Biochemist: What is the target, and where does the binder sit?

Structural biologist: It is a phage ABA sandwich domain-containing protein from Thermococcaceae, possibly just one domain of it. Our nanobody sits across helices and a neighbouring strand. Every structure and outcome here comes from computation, with no affinity measured.

Biochemist: Here are the sequences, each numbered sequentially.

Target: MNELFEKIREEFGIEIKGKKDMTNAWKLVEMLEEKGWVVYIITAKGRKQVDAWHPNFGSLFAQFGENPDFGSVLEGICNVALLVRELEKHGKV

Starting nanobody: DVQLVESGGGLVQAGGSLRVSCAASGRTFSINAMGWFRQAPGKEREFVAAINLSGGSTYYADSVKGRFTISRDSAKNTVYLQMNSLKPEDTAVYYCAAGAEYYDTSGRLRSIYLYWGQGTQVTVSS

The predicted pose of the binder on its target:
């Protein structure tokens, strides 16, 4: 958890202050929107999923298959944002 | 960046078993897929197996289905390839790779591998 938030700060300059800091995590969603990604979120009992879709690339996703509890929507947002950033660094988006 | 280090390669008799490991370090939250590829001398690198790090789904090349098993230890950021019933044609350098699994604009499941290890030699003798 702390390692994930450290990487978010390194990559985006956003300090997530805890597992429930949706205010700062939502800044990542807004950044993805500005880059042309559509973010959609599923939150249900036993299922947390965050996807990011871009018309020129397709869908990235963060979900758990065998253990479908992803933990939190906040973690899903962080993971998808990092995947997008990594693809950008390698010239794939 | 993500660093990948393979280990566990070696010499084994045909019909034998071997387990190779790949330890990932660095920005591992920036990847959601890991896989194994292999390259024999004079041949192109070919896909062997992959695992999705979010859901644990696994994928295998037809040539290894039923003989090889990919798995992960999420606590250690390590992926394993258990290779059973080994054949001389399995002889190759085995490379660990990491990147992203995604659905392309046609809805097909795809992978992009961004990081590669240095490889570990597996030699299967008759």
């Amino acid at each position: 958890m702390n390692e994930l938030f450290e990487k978010i700060r390194e990559e985006f300059g956003i300090e997530i202050k805890g597992k429930k800091d949706m205010t700062n995590a939502w800044k990542l969603v807004e950044m993805l929107e500005e880059k042309g990604w559509v973010v959609y979120i599923i939150t249900a009992k036993g299922r947390k999923q965050v996807d990011a879709w871009h018309p020129n690339f397709g869908s990235l996703f963060a979900q758990f298959g065998e253990n479908p509890d992803f933990g939190s929507v906040l973690e899903g947002i962080c993971n998808v944002a990092l995947l997008v950033r990594e693809l950008e660094k390698h010239g794939k988006v | 960046d993500v660093q990948l280090v393979e280990s566990g390669g070696g010499l084994v008799q045909a019909g034998g078993s071997l387990r190779v490991s790949c330890a990932a370090s660095g920005r591992t939250f920036s990847i959601n897929a890991m896989g194994w590829f292999r390259q024999a001398p004079g041949k192109e690198r070919e896909f062997v197996a992959a695992i999705n790090l979010s859901g644990g789904s696994t994928y295998y090349a037809d040539s290894v289905k039923g003989r090889f098993t990919i798995s992960r230890d999420s606590a250690k950021n390590t992926v394993y390839l258990q290779m059973n019933s080994l054949k001389p044609e399995d002889t190759a350098v085995y490379y660990c790779a990491a990147g992203a699994e995604y659905y392309d604009t046609s809805g097909r499941l795809r992978s992009i591998y961004l990081y590669w290890g240095q490889g570990t030699q597996v030699t299967v003798s008759s």

The first round edits the nanobody's Ile31 to Leu in CDR1 and Ala100 to Ile in CDR3. What happens?

Structural biologist: Predicted affinity is higher, making this the best design so far. Ala100 touched target Leu83, while the larger Ile also reaches Leu87, plausibly covering more hydrophobic surface. Position 31, previously without a steady partner, grazes target Leu83 and Glu86. Either edit could be responsible.

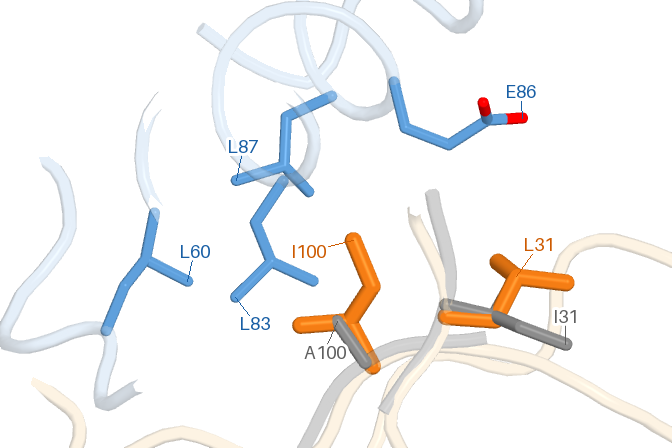
Ala100 to Ile and Ile31 to Leu near target Leu83, Glu86 and Leu87, with old side chains gray, new ones orange and target residues blue. In every panel, a dashed line is a polar contact in that particular model; some don't hold up in repeat predictions, and the text doesn't count them.

Biochemist: On that design, what about Arg27 to Glu, Ile100 to Phe and Asp104 to Val?

Structural biologist: Predicted binding is far weaker, with no reliable pose. CDR1's Arg27 had a salt bridge to target Glu10, which Glu might repel, and Phe could be too bulky against target Leu83 and Leu87. Asp104 made little contact.

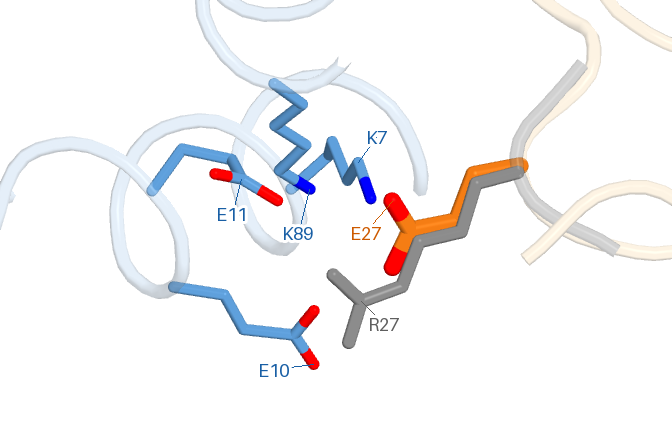
Arg27 to Glu, overlaid on the earlier pose, with target Lys7 and Glu10.

Biochemist: And Gly55 to Leu in CDR2, with Tyr102 to Asn and Tyr103 to Phe in CDR3?

Structural biologist: They are predicted to weaken binding greatly. The pose shifts, and Leu55 reaches target Phe61. Phe103 keeps its backbone hydrogen bond to target Ser59. Asn102 bonds to the backbone of target Phe57, perhaps a poor substitute for an aromatic ring lying against it.

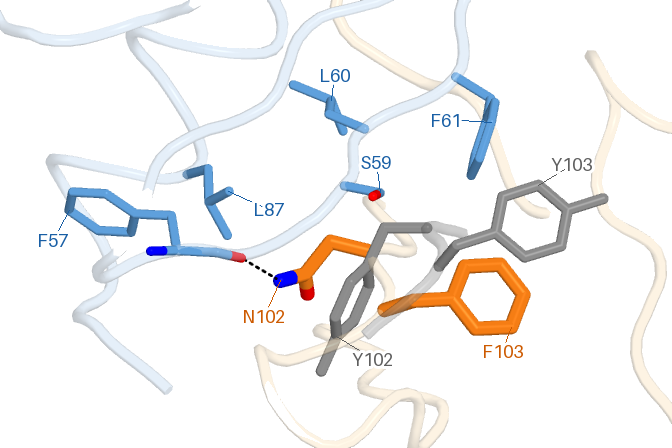
Tyr103 to Phe and Tyr102 to Asn beside target Phe57, Ser59 and Phe61.

Biochemist: Next, Phe29 to Arg, Leu31 to Phe and Tyr115 to Val?

Structural biologist: Predicted affinity is lower. Phe29 nestled among target Glu3, Leu4, Lys7 and Leu82, whereas the charged Arg keeps only Leu4. Val115 loses tyrosine's hydrogen bond to target Glu86 and its contact with His90. Both losses could matter, and Phe31 only skims the surface.

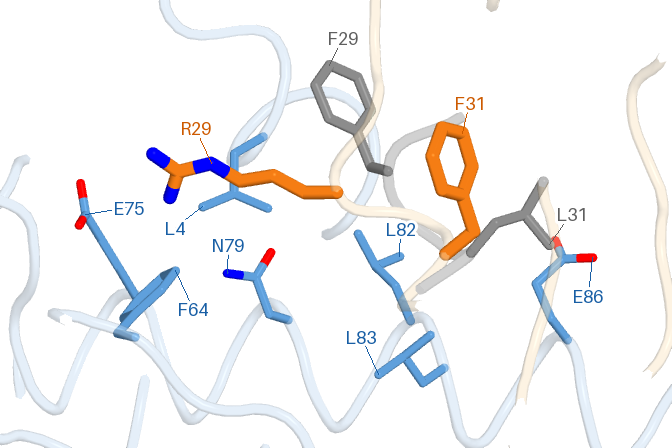
Phe29 to Arg and Leu31 to Phe near target Leu4, Leu82 and Leu83.

Biochemist: What of Thr105 to Ser and Leu114 to Phe, both in CDR3?

Structural biologist: That variant is predicted to bind far more weakly, and its placement is uncertain. Thr105 rested on target Phe57, and Leu114 on target His90. Losing a methyl group or adding a rigid ring might spoil those fits.

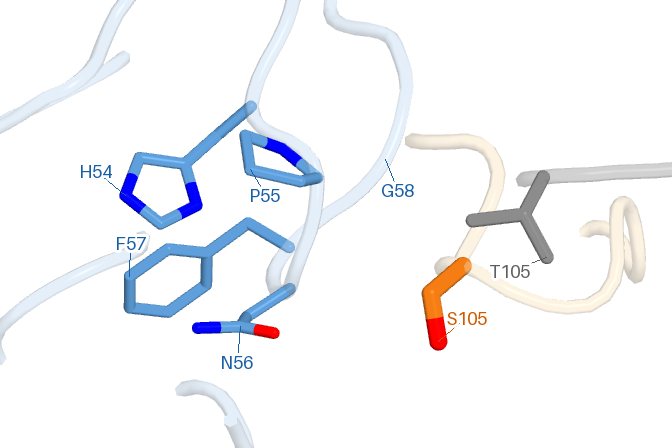
Thr105 to Ser near target Asn56 and Phe57.

Biochemist: How about Arg27 to Gln, Asn32 to Tyr and Asn52 to Met?

Structural biologist: Predicted binding is stronger, so this becomes the best design so far. Neutral Gln27 gives up the salt bridge but hydrogen-bonds to target Lys7, which Arg probably repelled. Position 32 goes from brushing target Phe61 to hydrogen-bonding with Glu86, while Met52 has no steady partner. In the shifted pose, our Leu31 meets target Asn79 and Leu82.

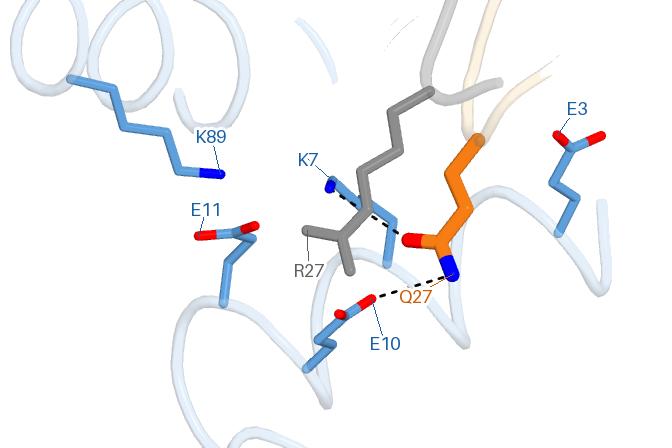
Arg27 to Gln with target Glu3, Lys7 and Glu10.

Biochemist: From there, Met52 to Tyr, Gly55 to Asp and Tyr102 to Trp?

Structural biologist: Predicted affinity is much lower. Neither CDR2 position has a steady contact before or after. Trp102 trades stacking against target Phe57 for a bond to its backbone, and reaches Leu60 and Leu87. Our Leu109 and Ile112 lose target Phe61 and Phe57, respectively, but the cause is unclear.

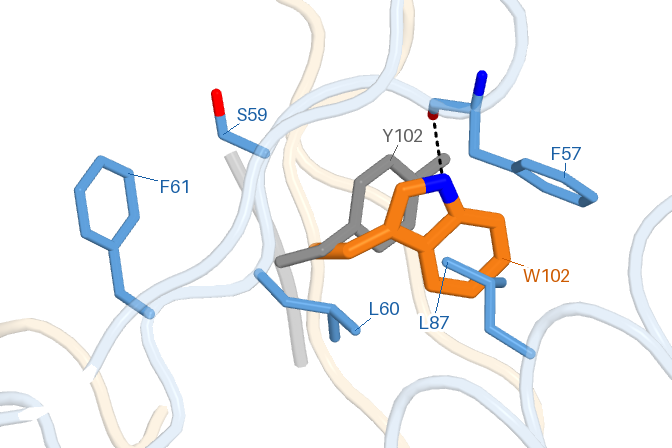
Tyr102 to Trp with target Phe57, Leu60 and Leu87.

Biochemist: What about Gln27 to Arg with Tyr102 to Trp?

Structural biologist: The pair is predicted to weaken binding. Arg27 loses the hydrogen bond to target Lys7. Trp102 keeps target Phe57 and adds Leu87 and Lys92, but our Leu109 and Ile112 again lose contacts, possibly offsetting that gain.

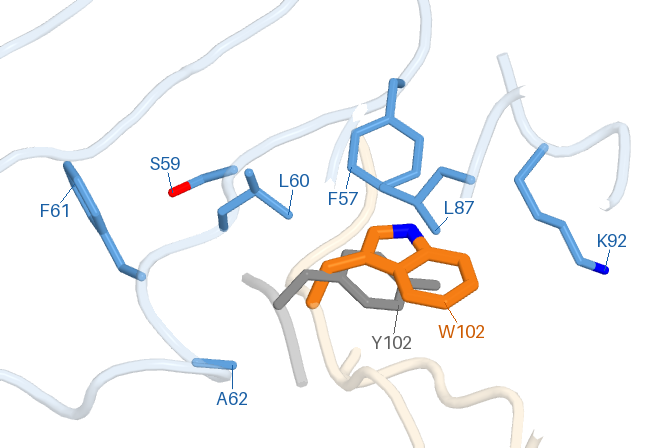
Tyr102 to Trp with target Phe57, Leu87 and Lys92.

Biochemist: And Gln27 to Arg, Leu31 to Thr and Leu114 to Met?

Structural biologist: Predicted binding is much weaker. Arg27 bonds through its backbone to target Glu3 but puts positive charge beside Lys7. Thr31 hydrogen-bonds to target Asn79, and Met114 stays on target His90. The pose moves and our Ile100 leaves target Leu83, which may outweigh the new bonds.

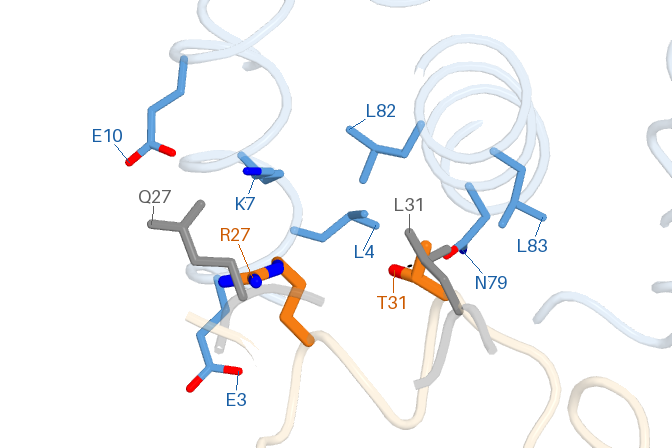
Leu31 to Thr and Gln27 to Arg near target Glu3, Lys7 and Asn79.

Biochemist: Then Ser54 to Leu, Ile100 to Asn and Tyr115 to Asn?

Structural biologist: Predicted affinity is far lower, and no convincing pose emerges. Ser54 hydrogen-bonded to target Gln63 and the Phe64 backbone, and Tyr115 to target Glu86. Polar Asn100 also seems ill suited to the target leucines that Ile covered.

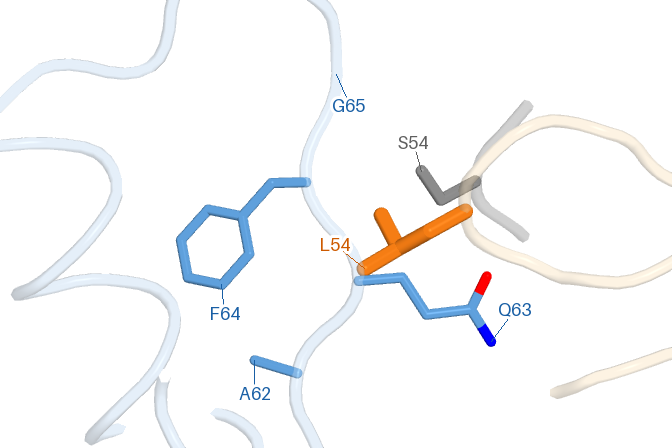
Ser54 to Leu, overlaid on the earlier pose, with target Gln63 and Phe64.

Biochemist: What if Gln27 to Arg comes with Tyr32 to Asn?

Structural biologist: It is predicted to bind more weakly. Arg27 forms salt bridges with target Glu6 and Glu10, yet again sits near Lys7. Asn32 gives up the bond to target Glu86 and touches Leu83 instead. The pose shifts too, so charge repulsion is only one candidate.

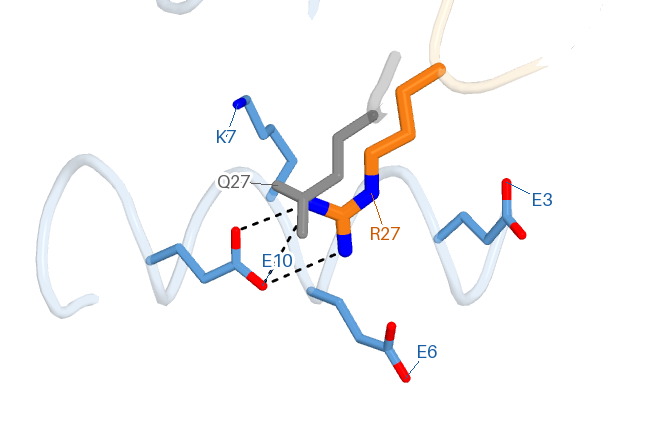
Gln27 to Arg among target Glu6, Lys7 and Glu10.

Biochemist: And Tyr32 to Phe with Tyr103 to Pro?

Structural biologist: Predicted binding is far weaker, without a trustworthy pose. Phe32 lacks the hydroxyl that could bond to target Glu86. Proline removes the ring that lay on target Phe61 and has no backbone NH, so it could disrupt the pairing with Ser59.

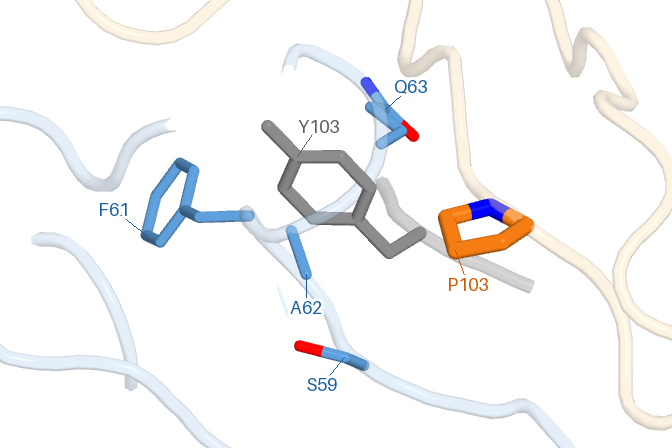
Tyr103 to Pro beside target Ser59 and Phe61.

Biochemist: How do Thr105 to Glu and Leu114 to Arg fare?

Structural biologist: They are predicted to weaken binding sharply, again leaving the pose unresolved. Both put long, charged side chains where uncharged ones met target rings, Phe57 and His90, a plausible mismatch.

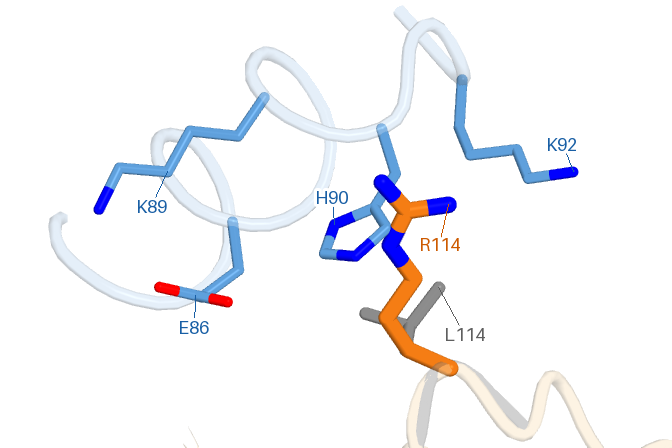
Leu114 to Arg, overlaid on the earlier pose, with target Glu86, Lys89 and His90.

Biochemist: What about Tyr103 to Val, Ile112 to Leu and Leu114 to Ile?

Structural biologist: Predicted affinity is much lower. Val103 keeps the backbone bond to target Ser59 but loses Phe61. As the pose shifts, residue 112 moves from target Phe57 and Lys92 to His90, which Ile114 also touches. Hydrophobicity alone seems insufficient without the matching shape.

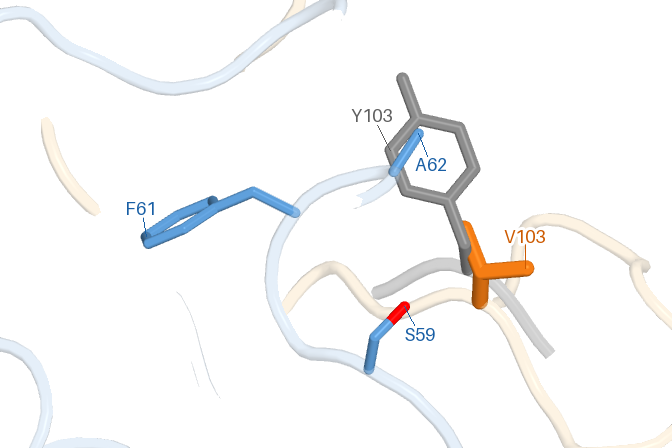
Tyr103 to Val beside target Ser59 and Phe61.

Biochemist: And Thr28 to Leu, Tyr102 to Asn and Asp104 to Tyr?

Structural biologist: This variant is predicted to bind much more weakly. Leu28 swaps a backbone bond to target Glu3 for contact with Glu3, Leu4 and Lys7. Asn102 still meets target Phe57, but Tyr104 merely grazes it and our Thr105 loses it. Poorer coverage of that ring may be the cost.

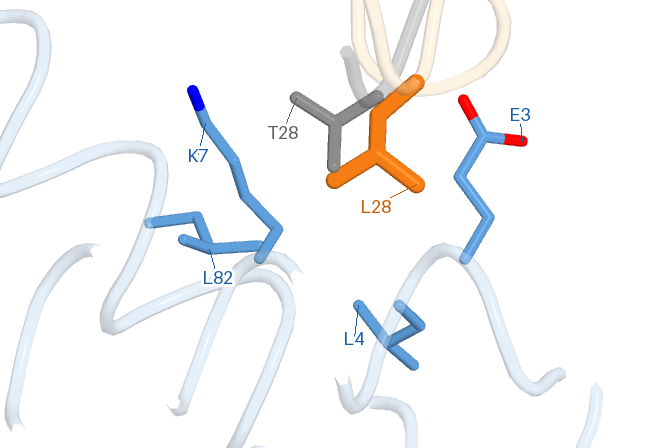
Thr28 to Leu near target Glu3, Leu4 and Lys7.

Biochemist: What about Tyr32 to Asn, Ser54 to Ala and Tyr102 to Trp?

Structural biologist: Predicted affinity is higher, and this is now the best design so far. Trp102 spans target Phe57, Leu60, Leu87 and Lys92. Asn32 leaves target Glu86 to bond with the Phe61 backbone and touch Leu83, while Ala54 gives up serine's hydrogen bonds. The shifted pose brings our Phe29 onto target Glu3, Leu4 and Lys7. Trp102 and Asn32 each appeared in weaker variants, so their value probably depends on the accompanying residues.

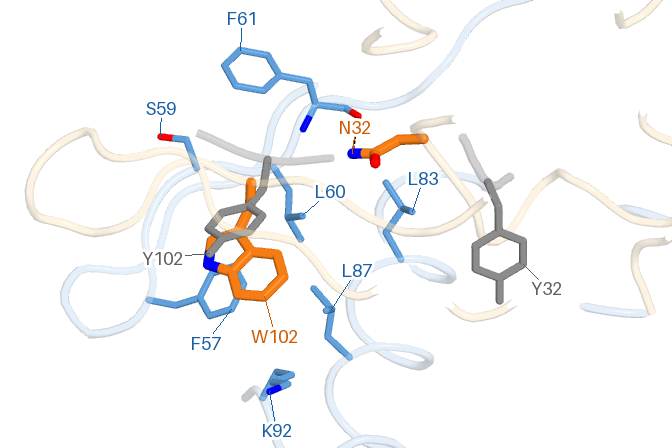
Tyr102 to Trp and Tyr32 to Asn with target Phe57, Leu60, Phe61 and Leu87.

Biochemist: On that design, Leu31 to Met and Leu114 to Tyr?

Structural biologist: Predicted binding is far weaker. Met31, like Leu, hardly contacts the target. Tyr114 keeps target His90 but loses Glu86. Our Trp102 and Thr105 stop packing against target Phe57, suggesting that the bulkier ring disturbs CDR3.

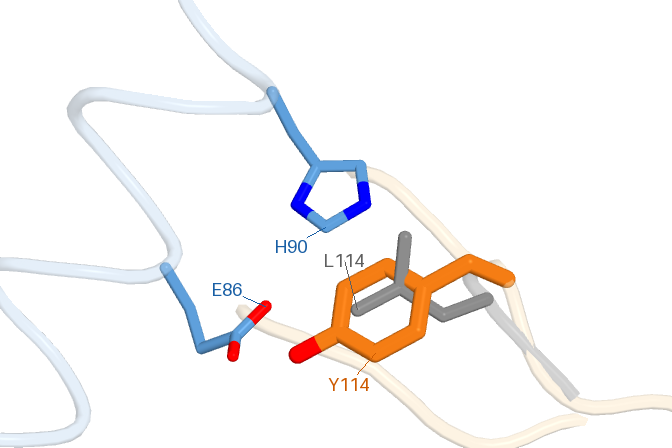
Leu114 to Tyr with target Glu86 and His90.

Biochemist: Which design is best overall?

Structural biologist: The one from round sixteen, carrying Gln27, Leu31, Met52, Ala54, Ile100 and Trp102, with Asn32 restored. It is predicted to bind far more tightly than the start, with a confidently modelled interface.

Final nanobody: DVQLVESGGGLVQAGGSLRVSCAASGQTFSLNAMGWFRQAPGKEREFVAAIMLAGGSTYYADSVKGRFTISRDSAKNTVYLQMNSLKPEDTAVYYCAAGIEWYDTSGRLRSIYLYWGQGTQVTVSS

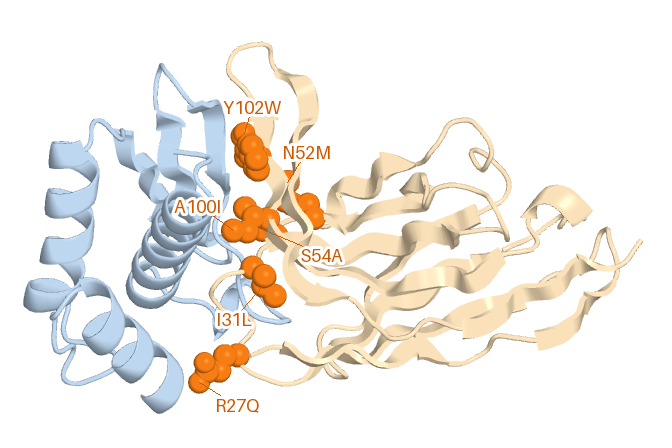
The final complex, target pale blue and binder pale orange, with side chains that differ from the start as orange spheres.

Biochemist: So what does this target want from a binder?

Structural biologist: The predictions favor hydrophobic coverage, mostly from CDR3: Ile100 on target Leu83 and Leu87, Trp102 across target Phe57, Leu60 and Leu87, and Tyr103 on target Phe61, its backbone paired with Ser59. They also favor compact Thr105 against target Phe57, and Ile112 and Leu114 against target His90. In CDR1, they favor aromatic Phe29 by target Leu4 and Leu82, neutral Gln27, and, alongside Ala54 and Trp102, a small polar Asn32 bonding to the target backbone.

They disfavor charge at nanobody positions 27, 29 and 105, Asn at 100 or 102, Phe at 100, and every replacement tried at 103 or 114. Since edits always came in groups, these preferences are inferences from combinations.